# Interface substitutions in a minibinder against a GTE12-like transcription factor

The target is a GTE12-like transcription factor from Vigna unguiculata, possibly a single domain of it, and the binder is a 68-residue helical miniprotein.

Target: MSQKEWKKREKKRKVEDATRMDNCKRMQCWMMMKRLMVGRYAWVFKKNDLNKKIMSLRDIELKLKRLEYSKVDDFADDMRKVFSYPLGYPSKSEVHRIAREISQSFEFKWKTTKNKWILEKQNL

Starting design: MSDLSDEEQAQRIVNRLQGSPSPEGRAFYNLYIKPLAEAAAAGALSPESFAEEARALFEDYQEFLSEE

Backbone model:
Amino acid sequence: MSQKEWKKREKKRKVEDATRMDNCKRMQCWMMMKRLMVGRYAWVFKKNDLNKKIMSLRDIELKLKRLEYSKVDDFADDMRKVFSYPLGYPSKSEVHRIAREISQSFEFKWKTTKNKWILEKQNL
Amino acid sequence: MSDLSDEEQAQRIVNRLQGSPSPEGRAFYNLYIKPLAEAAAAGALSPESFAEEARALFEDYQEFLSEE
């Protein structure tokens, strides 16, 4: 095993440690999800609620309350599943346009938030 | 109590959260409430908008705190 491979594994373990779900991170995930559920664009995700085969914001709400996310990225993956349904609408539709904006905004917020969690661990 | 304006109620929320004993409450204040309060103090956000947004955020946070 090369020195380069060893350092890569150590970085991966530090990132996993910093991104383990805890109650503060769960609160932050809750706020990201809840603002979409009760916000002005909640109607975009309405059909997700009507189809049990599609991940909904309510499904994520319940998993957050039930402590079913051990890693923060599992939450993000479920959010991406929620977005994937309205992103399947025709590209010129209002539903698709709004879903694209929400998805892009979420990914930016998520990257920023994860970076803060990793930096907070480094600066202990 | 019944005569408190929306702005006064929002300010009471801010004051309460600044002293929160819980890590979650302090994080909520720092991430969601403090930036709104700073924007309002700088004149970038009207008092009415500050009160409305602070209350809405606080309601979402209180729902997180409620038991299942």

The target site is helical. It runs from N23 and C24 through M27, W30 and M31 to the basic K34 and R35, with E61, K65 and K116 nearby. The binder faces it with helices 2 and 3. All structures and outcomes here are computed, and none is measured. Each step modifies the working design, the best binder so far, and is compared with it.

## Step 1: P23->L + F28->L + Y32->L

With P23->L + F28->L + Y32->L, the binder likely ranks far below the starting design. Binder F28 ordinarily rests on target M27 and M31, and Y32 on M31, while P23 only grazes target C24. The variant has no reliable binding pose. Leucine may cover the methionines less well than aromatic rings do, although the three changes cannot be separated.

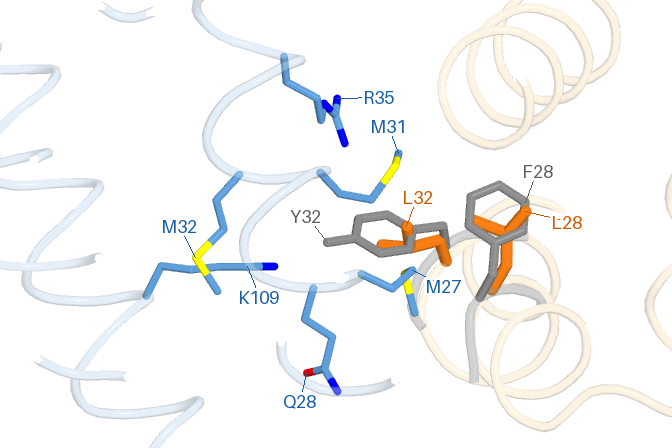
Y32->L and F28->L near target M27 and M31, overlaid on the earlier pose, with old side chains gray, new ones orange and target residues blue. Here and below, any dashes link polar atoms that lie close in one sampled model; the text goes by what most predictions agree on, which may be fewer bonds.

## Step 2: E24->V + L57->S + Y61->S

Variant E24->V + L57->S + Y61->S is predicted to lower affinity sharply. Binder E24 hydrogen-bonds to target N23 and lies against C24, while L57 and Y61 meet target R35 and M27, respectively. Small, polar serines remove much of helix 3's nonpolar surface, which may be why no dependable complex emerges.

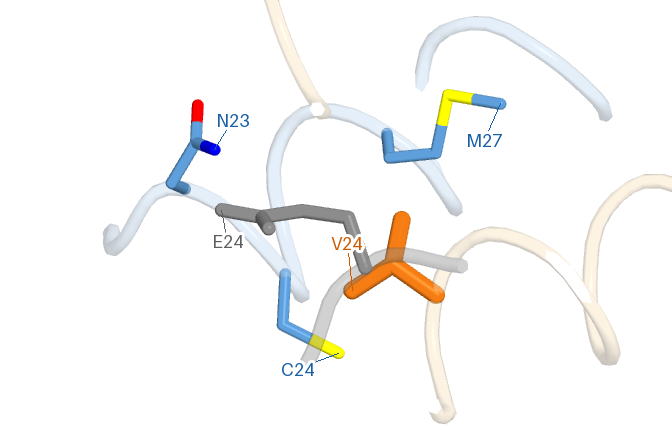
E24->V beside target N23, C24 and M27.

## Step 3: Y32->K + E63->H + E68->S

Given Y32->K + E63->H + E68->S, the variant is expected to fall far short of the working design, and its placement is uncertain. It loses the ring over target M31, the acid paired with target K34 and a terminal side chain lying against target K65. An added lysine may also suit this basic surface poorly.

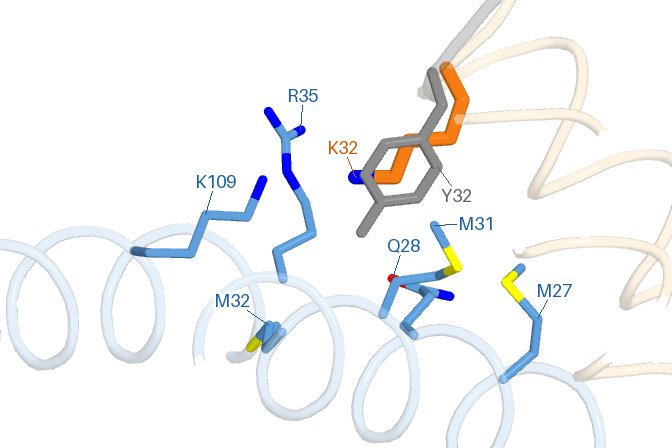
Y32->K near target M31 and R35, overlaid on the earlier pose.

## Step 4: E24->A + E63->Q + F64->L

With E24->A + E63->Q + F64->L, the binder likely ranks much lower, with no trustworthy pose. Alanine cannot supply the side-chain hydrogen bond to target N23, and glutamine cannot form the salt bridge to target K34. Binder F64 spans target R26, M27 and W30, a surface that leucine may be too small to cover.

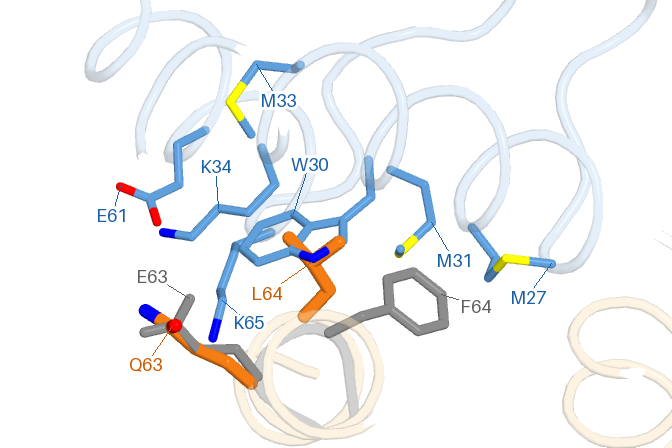
F64->L and E63->Q near target M27, W30 and K34, overlaid on the earlier pose.

## Step 5: E24->N + A27->M + L31->Y

A large loss of affinity is predicted for E24->N + A27->M + L31->Y. Binder A27 sits at the edge of contact with target M27, and L31 rests on target Q28. Both become bulkier while the partner of target N23 shortens. Crowding is possible, but without a reliable pose the cause remains open.

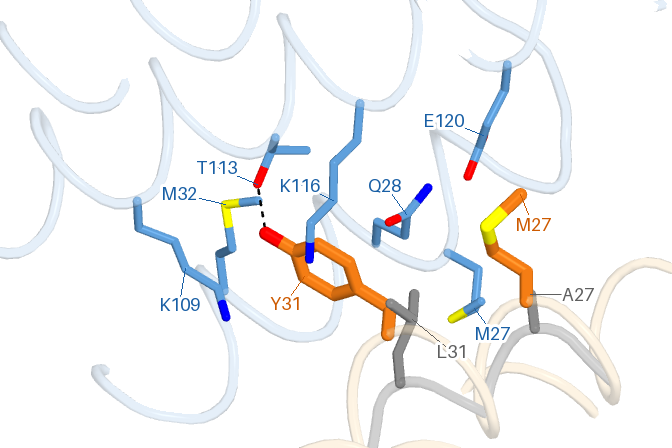
L31->Y and A27->M near target M27, Q28 and K116.

## Step 6: E7->R + P23->A + E63->R

Given E7->R + P23->A + E63->R, the variant is expected to bind less well than the working design. Binder position 7 stays clear of the target, and position 23 still brushes target C24. R63 keeps the backbone hydrogen bond to target K65, but loses the contact with W30 and puts a positive charge beside K34. Exchanging attraction for repulsion is the likeliest explanation.

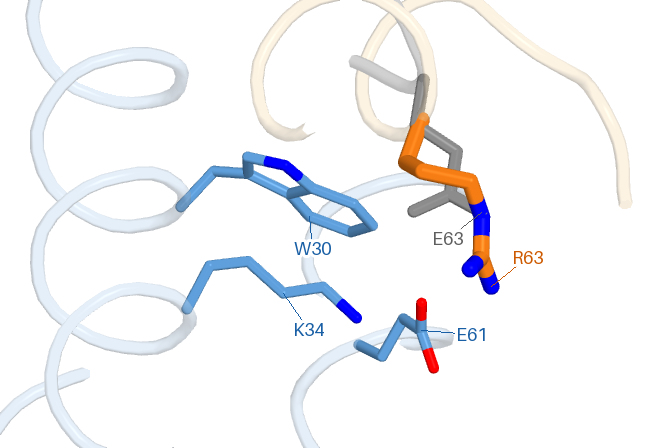
E63->R beside target W30, K34 and E61.

## Step 7: F28->V + F64->Y + S66->D

With F28->V + F64->Y + S66->D, the binder likely ranks well below the working design, and cannot be placed with confidence. Valine offers target M27 and M31 less surface, while tyrosine adds a hydroxyl to the ring against target R26, M27 and W30. Aspartate replaces a serine that hydrogen-bonds to target K65. Any of these could contribute.

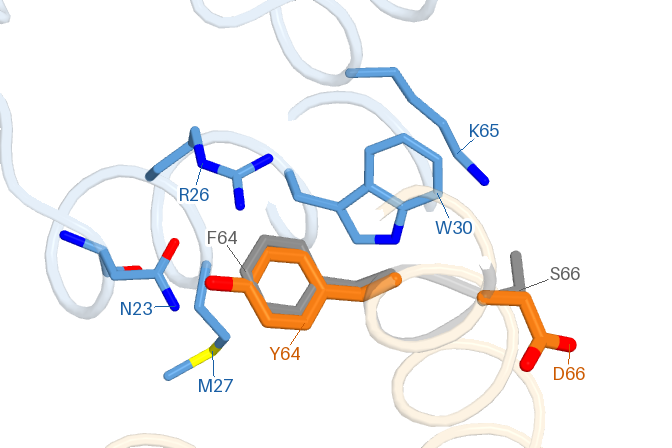
F64->Y and S66->D near target R26, M27, W30 and K65, overlaid on the earlier pose.

## Step 8: A27->V + L31->N + A54->V

Variant A27->V + L31->N + A54->V is predicted to enhance affinity and becomes the working design. Where alanine only skims target M27, V27 fits against target C24, M27 and Q28. Binder N31 largely withdraws from Q28, and position 54 has no lasting target contact before or after. A compact, branched side chain filling spare room at 27 is a plausible source of the gain, though it is not tested alone.

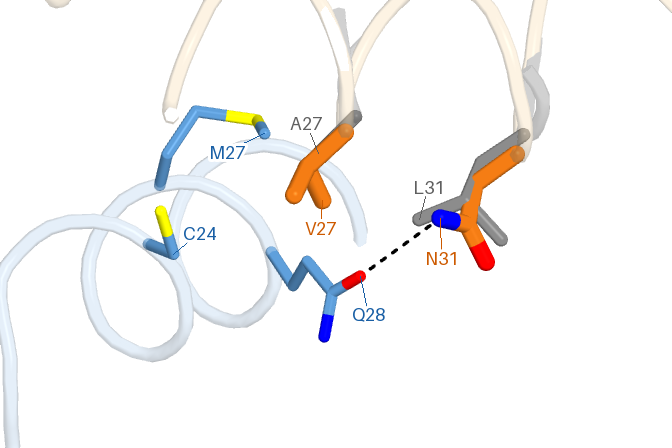
A27->V and L31->N beside target C24, M27 and Q28.

## Step 9: E24->D + N31->Q + F64->Y

Given E24->D + N31->Q + F64->Y, binding is expected to weaken greatly, and no clear pose is found. The acid facing target N23 shortens, and the amide near target Q28 lengthens. The hydroxyl at binder position 64 recurs from step 7, suggesting, without proving, that it fits poorly among target R26, M27 and W30.

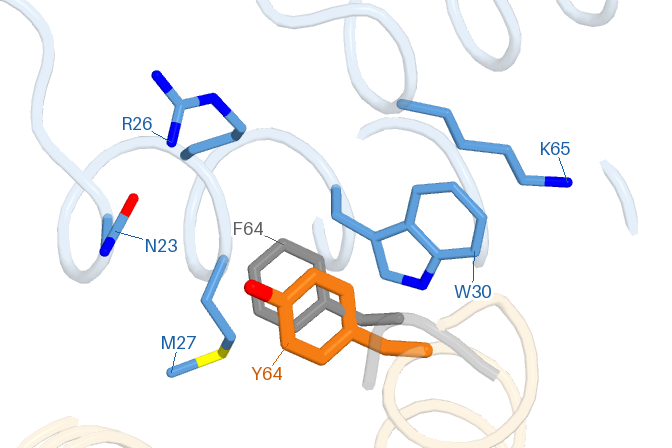
F64->Y beside target R26, M27 and W30.

## Step 10: N15->R + E67->G + E68->Q

With N15->R + E67->G + E68->Q, the binder likely ranks above the working design, and all three substitutions are carried forward. Binder positions 15 and 67 make no persistent target contact in either form. Residue 68 leaves target K65 and now hydrogen-bonds to target N23. Glycine's flexibility may let the tail reach this new partner, but the individual contributions are unresolved.

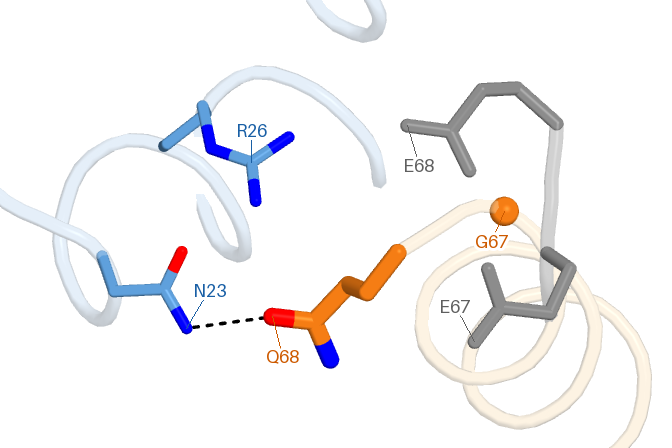
E68->Q and E67->G near target N23 and R26, with the old binder overlaid on the new pose.

## Step 11: E24->Y + E53->W + E63->Y

Variant E24->Y + E53->W + E63->Y is predicted to reduce affinity severely and yields no convincing complex. In the working design, binder E53 forms a salt bridge with target R35, as E63 does with K34. Aromatic rings can form neither, so lost charge pairing is a reasonable explanation, perhaps compounded by bulk beside target N23.

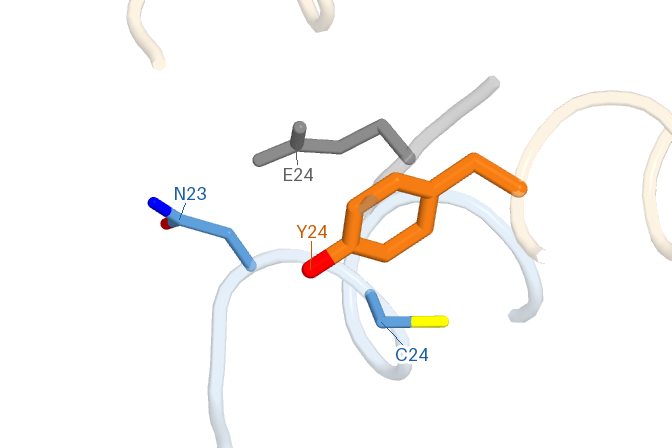
E24->Y beside target N23 and C24.

## Step 12: F28->W + N31->Y + D60->L

Given F28->W + N31->Y + D60->L, the variant is expected to fall short of the working design. Binder W28 still covers target M27 and M31. Y31 firms up faint contacts with target Q28 and K116 and hydrogen-bonds to E120. L60 retains the backbone hydrogen bond to target W30 and the contacts with M31 and K34, adding R35 and V38. These extra contacts do not explain the decline, though removing an acid near target K34 may matter.

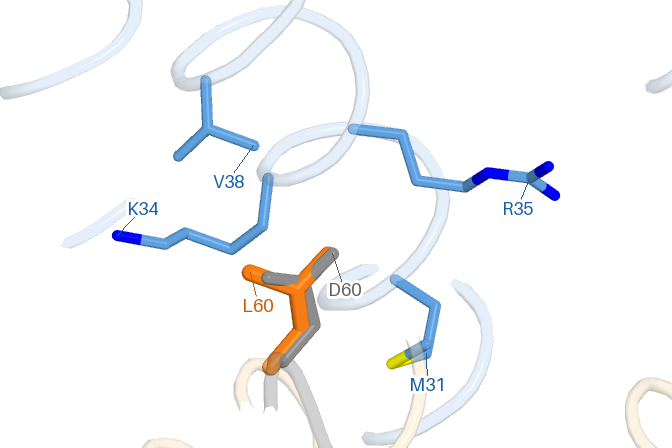
D60->L beside target M31, K34, R35 and V38.

## Step 13: D6->N + S22->T + Y61->F

With D6->N + S22->T + Y61->F, the binder likely ranks alongside the working design, which is retained. Binder positions 6 and 22 remain outside the interface. F61 lies on target M27 just as tyrosine does, suggesting that the hydroxyl adds little.

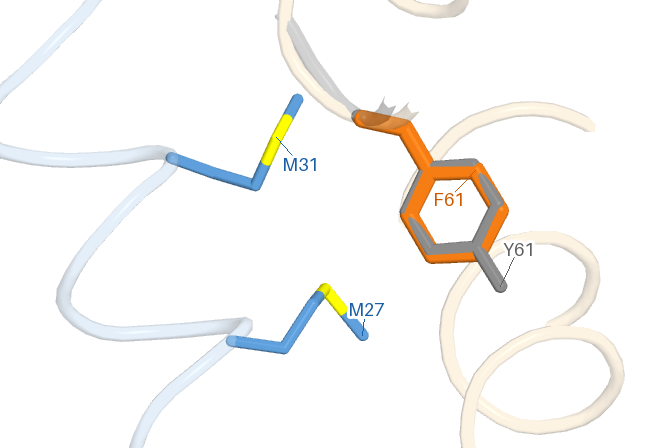
Y61->F beside target M27 and M31.

## Step 14: E53->V + L57->V + D60->E

A steep drop in affinity is predicted for E53->V + L57->V + D60->E, with no settled pose. Valine removes the salt bridge to target R35 and shortens binder residue 57, which in the working design reaches target M31. The acid against target M31 and K34 also lengthens. Two valines, which favor helices only weakly, might additionally destabilize helix 3.

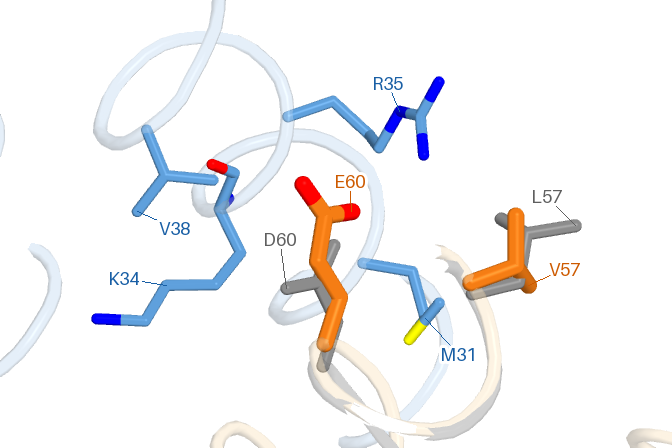
D60->E and L57->V near target M31, K34 and R35, overlaid on the earlier pose.

## Step 15: P23->I + E24->D + E53->D

Given P23->I + E24->D + E53->D, the variant is expected to bind far more weakly, and its position on the target is unclear. Both acids keep their charge but may no longer reach target N23 and R35. Replacing the proline near target C24 could also alter the start of helix 2.

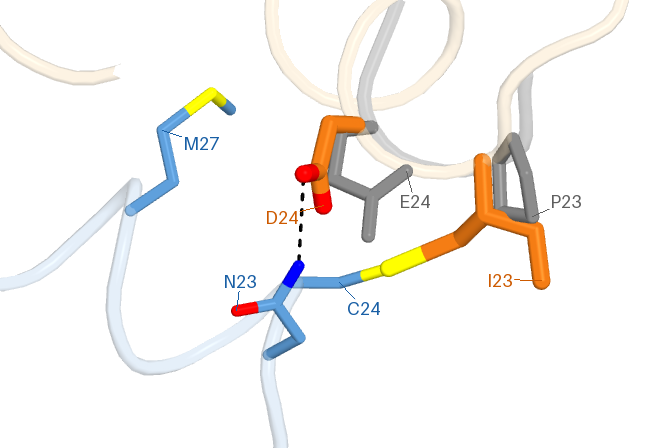
E24->D and P23->I beside target N23, C24 and M27.

## Step 16: E24->L + A56->L + E63->D

With E24->L + A56->L + E63->D, the binder likely ranks level with the working design, and the substitutions are not adopted. Binder L24 gives up the hydrogen bond to target N23 but rests on C24 and M27, so nonpolar contact may compensate. Position 56 still only skirts target R35. D63 preserves the contact with target W30 and the salt bridge to K34, and remains near the like-charged target E61.

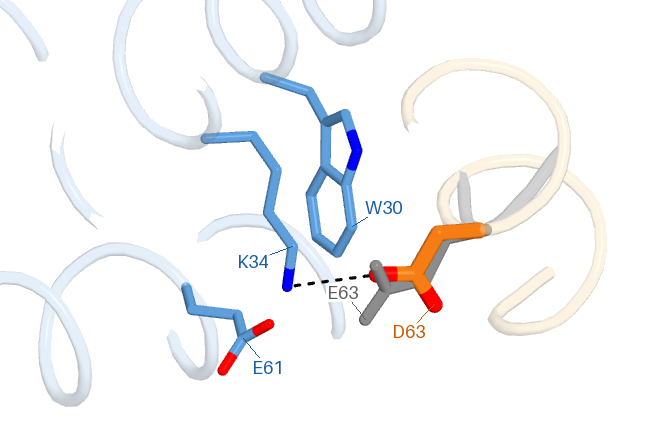
E63->D beside target W30, K34 and E61.

## Step 17: N31->Q + Y32->R + F64->I

Variant N31->Q + Y32->R + F64->I is predicted to lose much of its affinity and has no reliable pose. It lengthens the amide near target Q28 and K116, and removes the rings that cover target M31 and the R26, M27 and W30 patch. Neither charged arginine nor branched isoleucine offers a comparable flat surface, which may account for the loss.

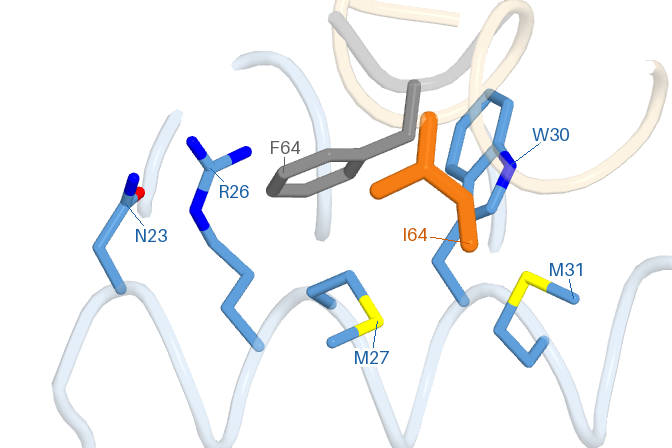
F64->I near target R26, M27 and W30, overlaid on the earlier pose.

## The final design and what the target favors

The best design is that of step 10, carrying N15->R + A27->V + L31->N + A54->V + E67->G + E68->Q. It is predicted to bind better than the starting design, through a confidently modelled interface.

Final design: MSDLSDEEQAQRIVRRLQGSPSPEGRVFYNNYIKPLAEAAAAGALSPESFAEEVRALFEDYQEFLSGQ

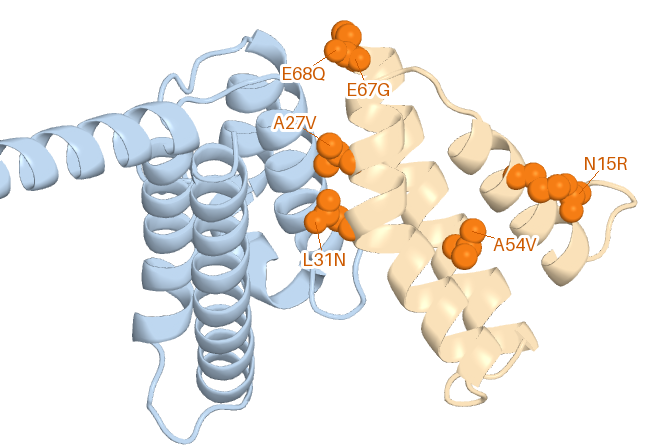
The final complex, with the target pale blue, the binder pale orange and side chains that differ from the start as orange spheres.

The predictions favor a nonpolar cover over target M27, W30 and M31, supplied by binder F28, Y32, L57, F64 and either tyrosine or phenylalanine at 61. Compact V27 extends this cover to target C24 and Q28. Alongside it, they favor acids facing the basic residues: binder E53 for target R35, and D60 plus glutamate or aspartate at 63 for target K34. Binder E24 and Q68 hydrogen-bond to target N23, although leucine appears tolerable at 24.

Because substitutions always come in groups, these preferences are inferences. The predictions argue against shrinking the nonpolar side chains, replacing Y32 or F64 with the residues tried, placing a positive charge at 63, or adding bulk merely to gain contacts.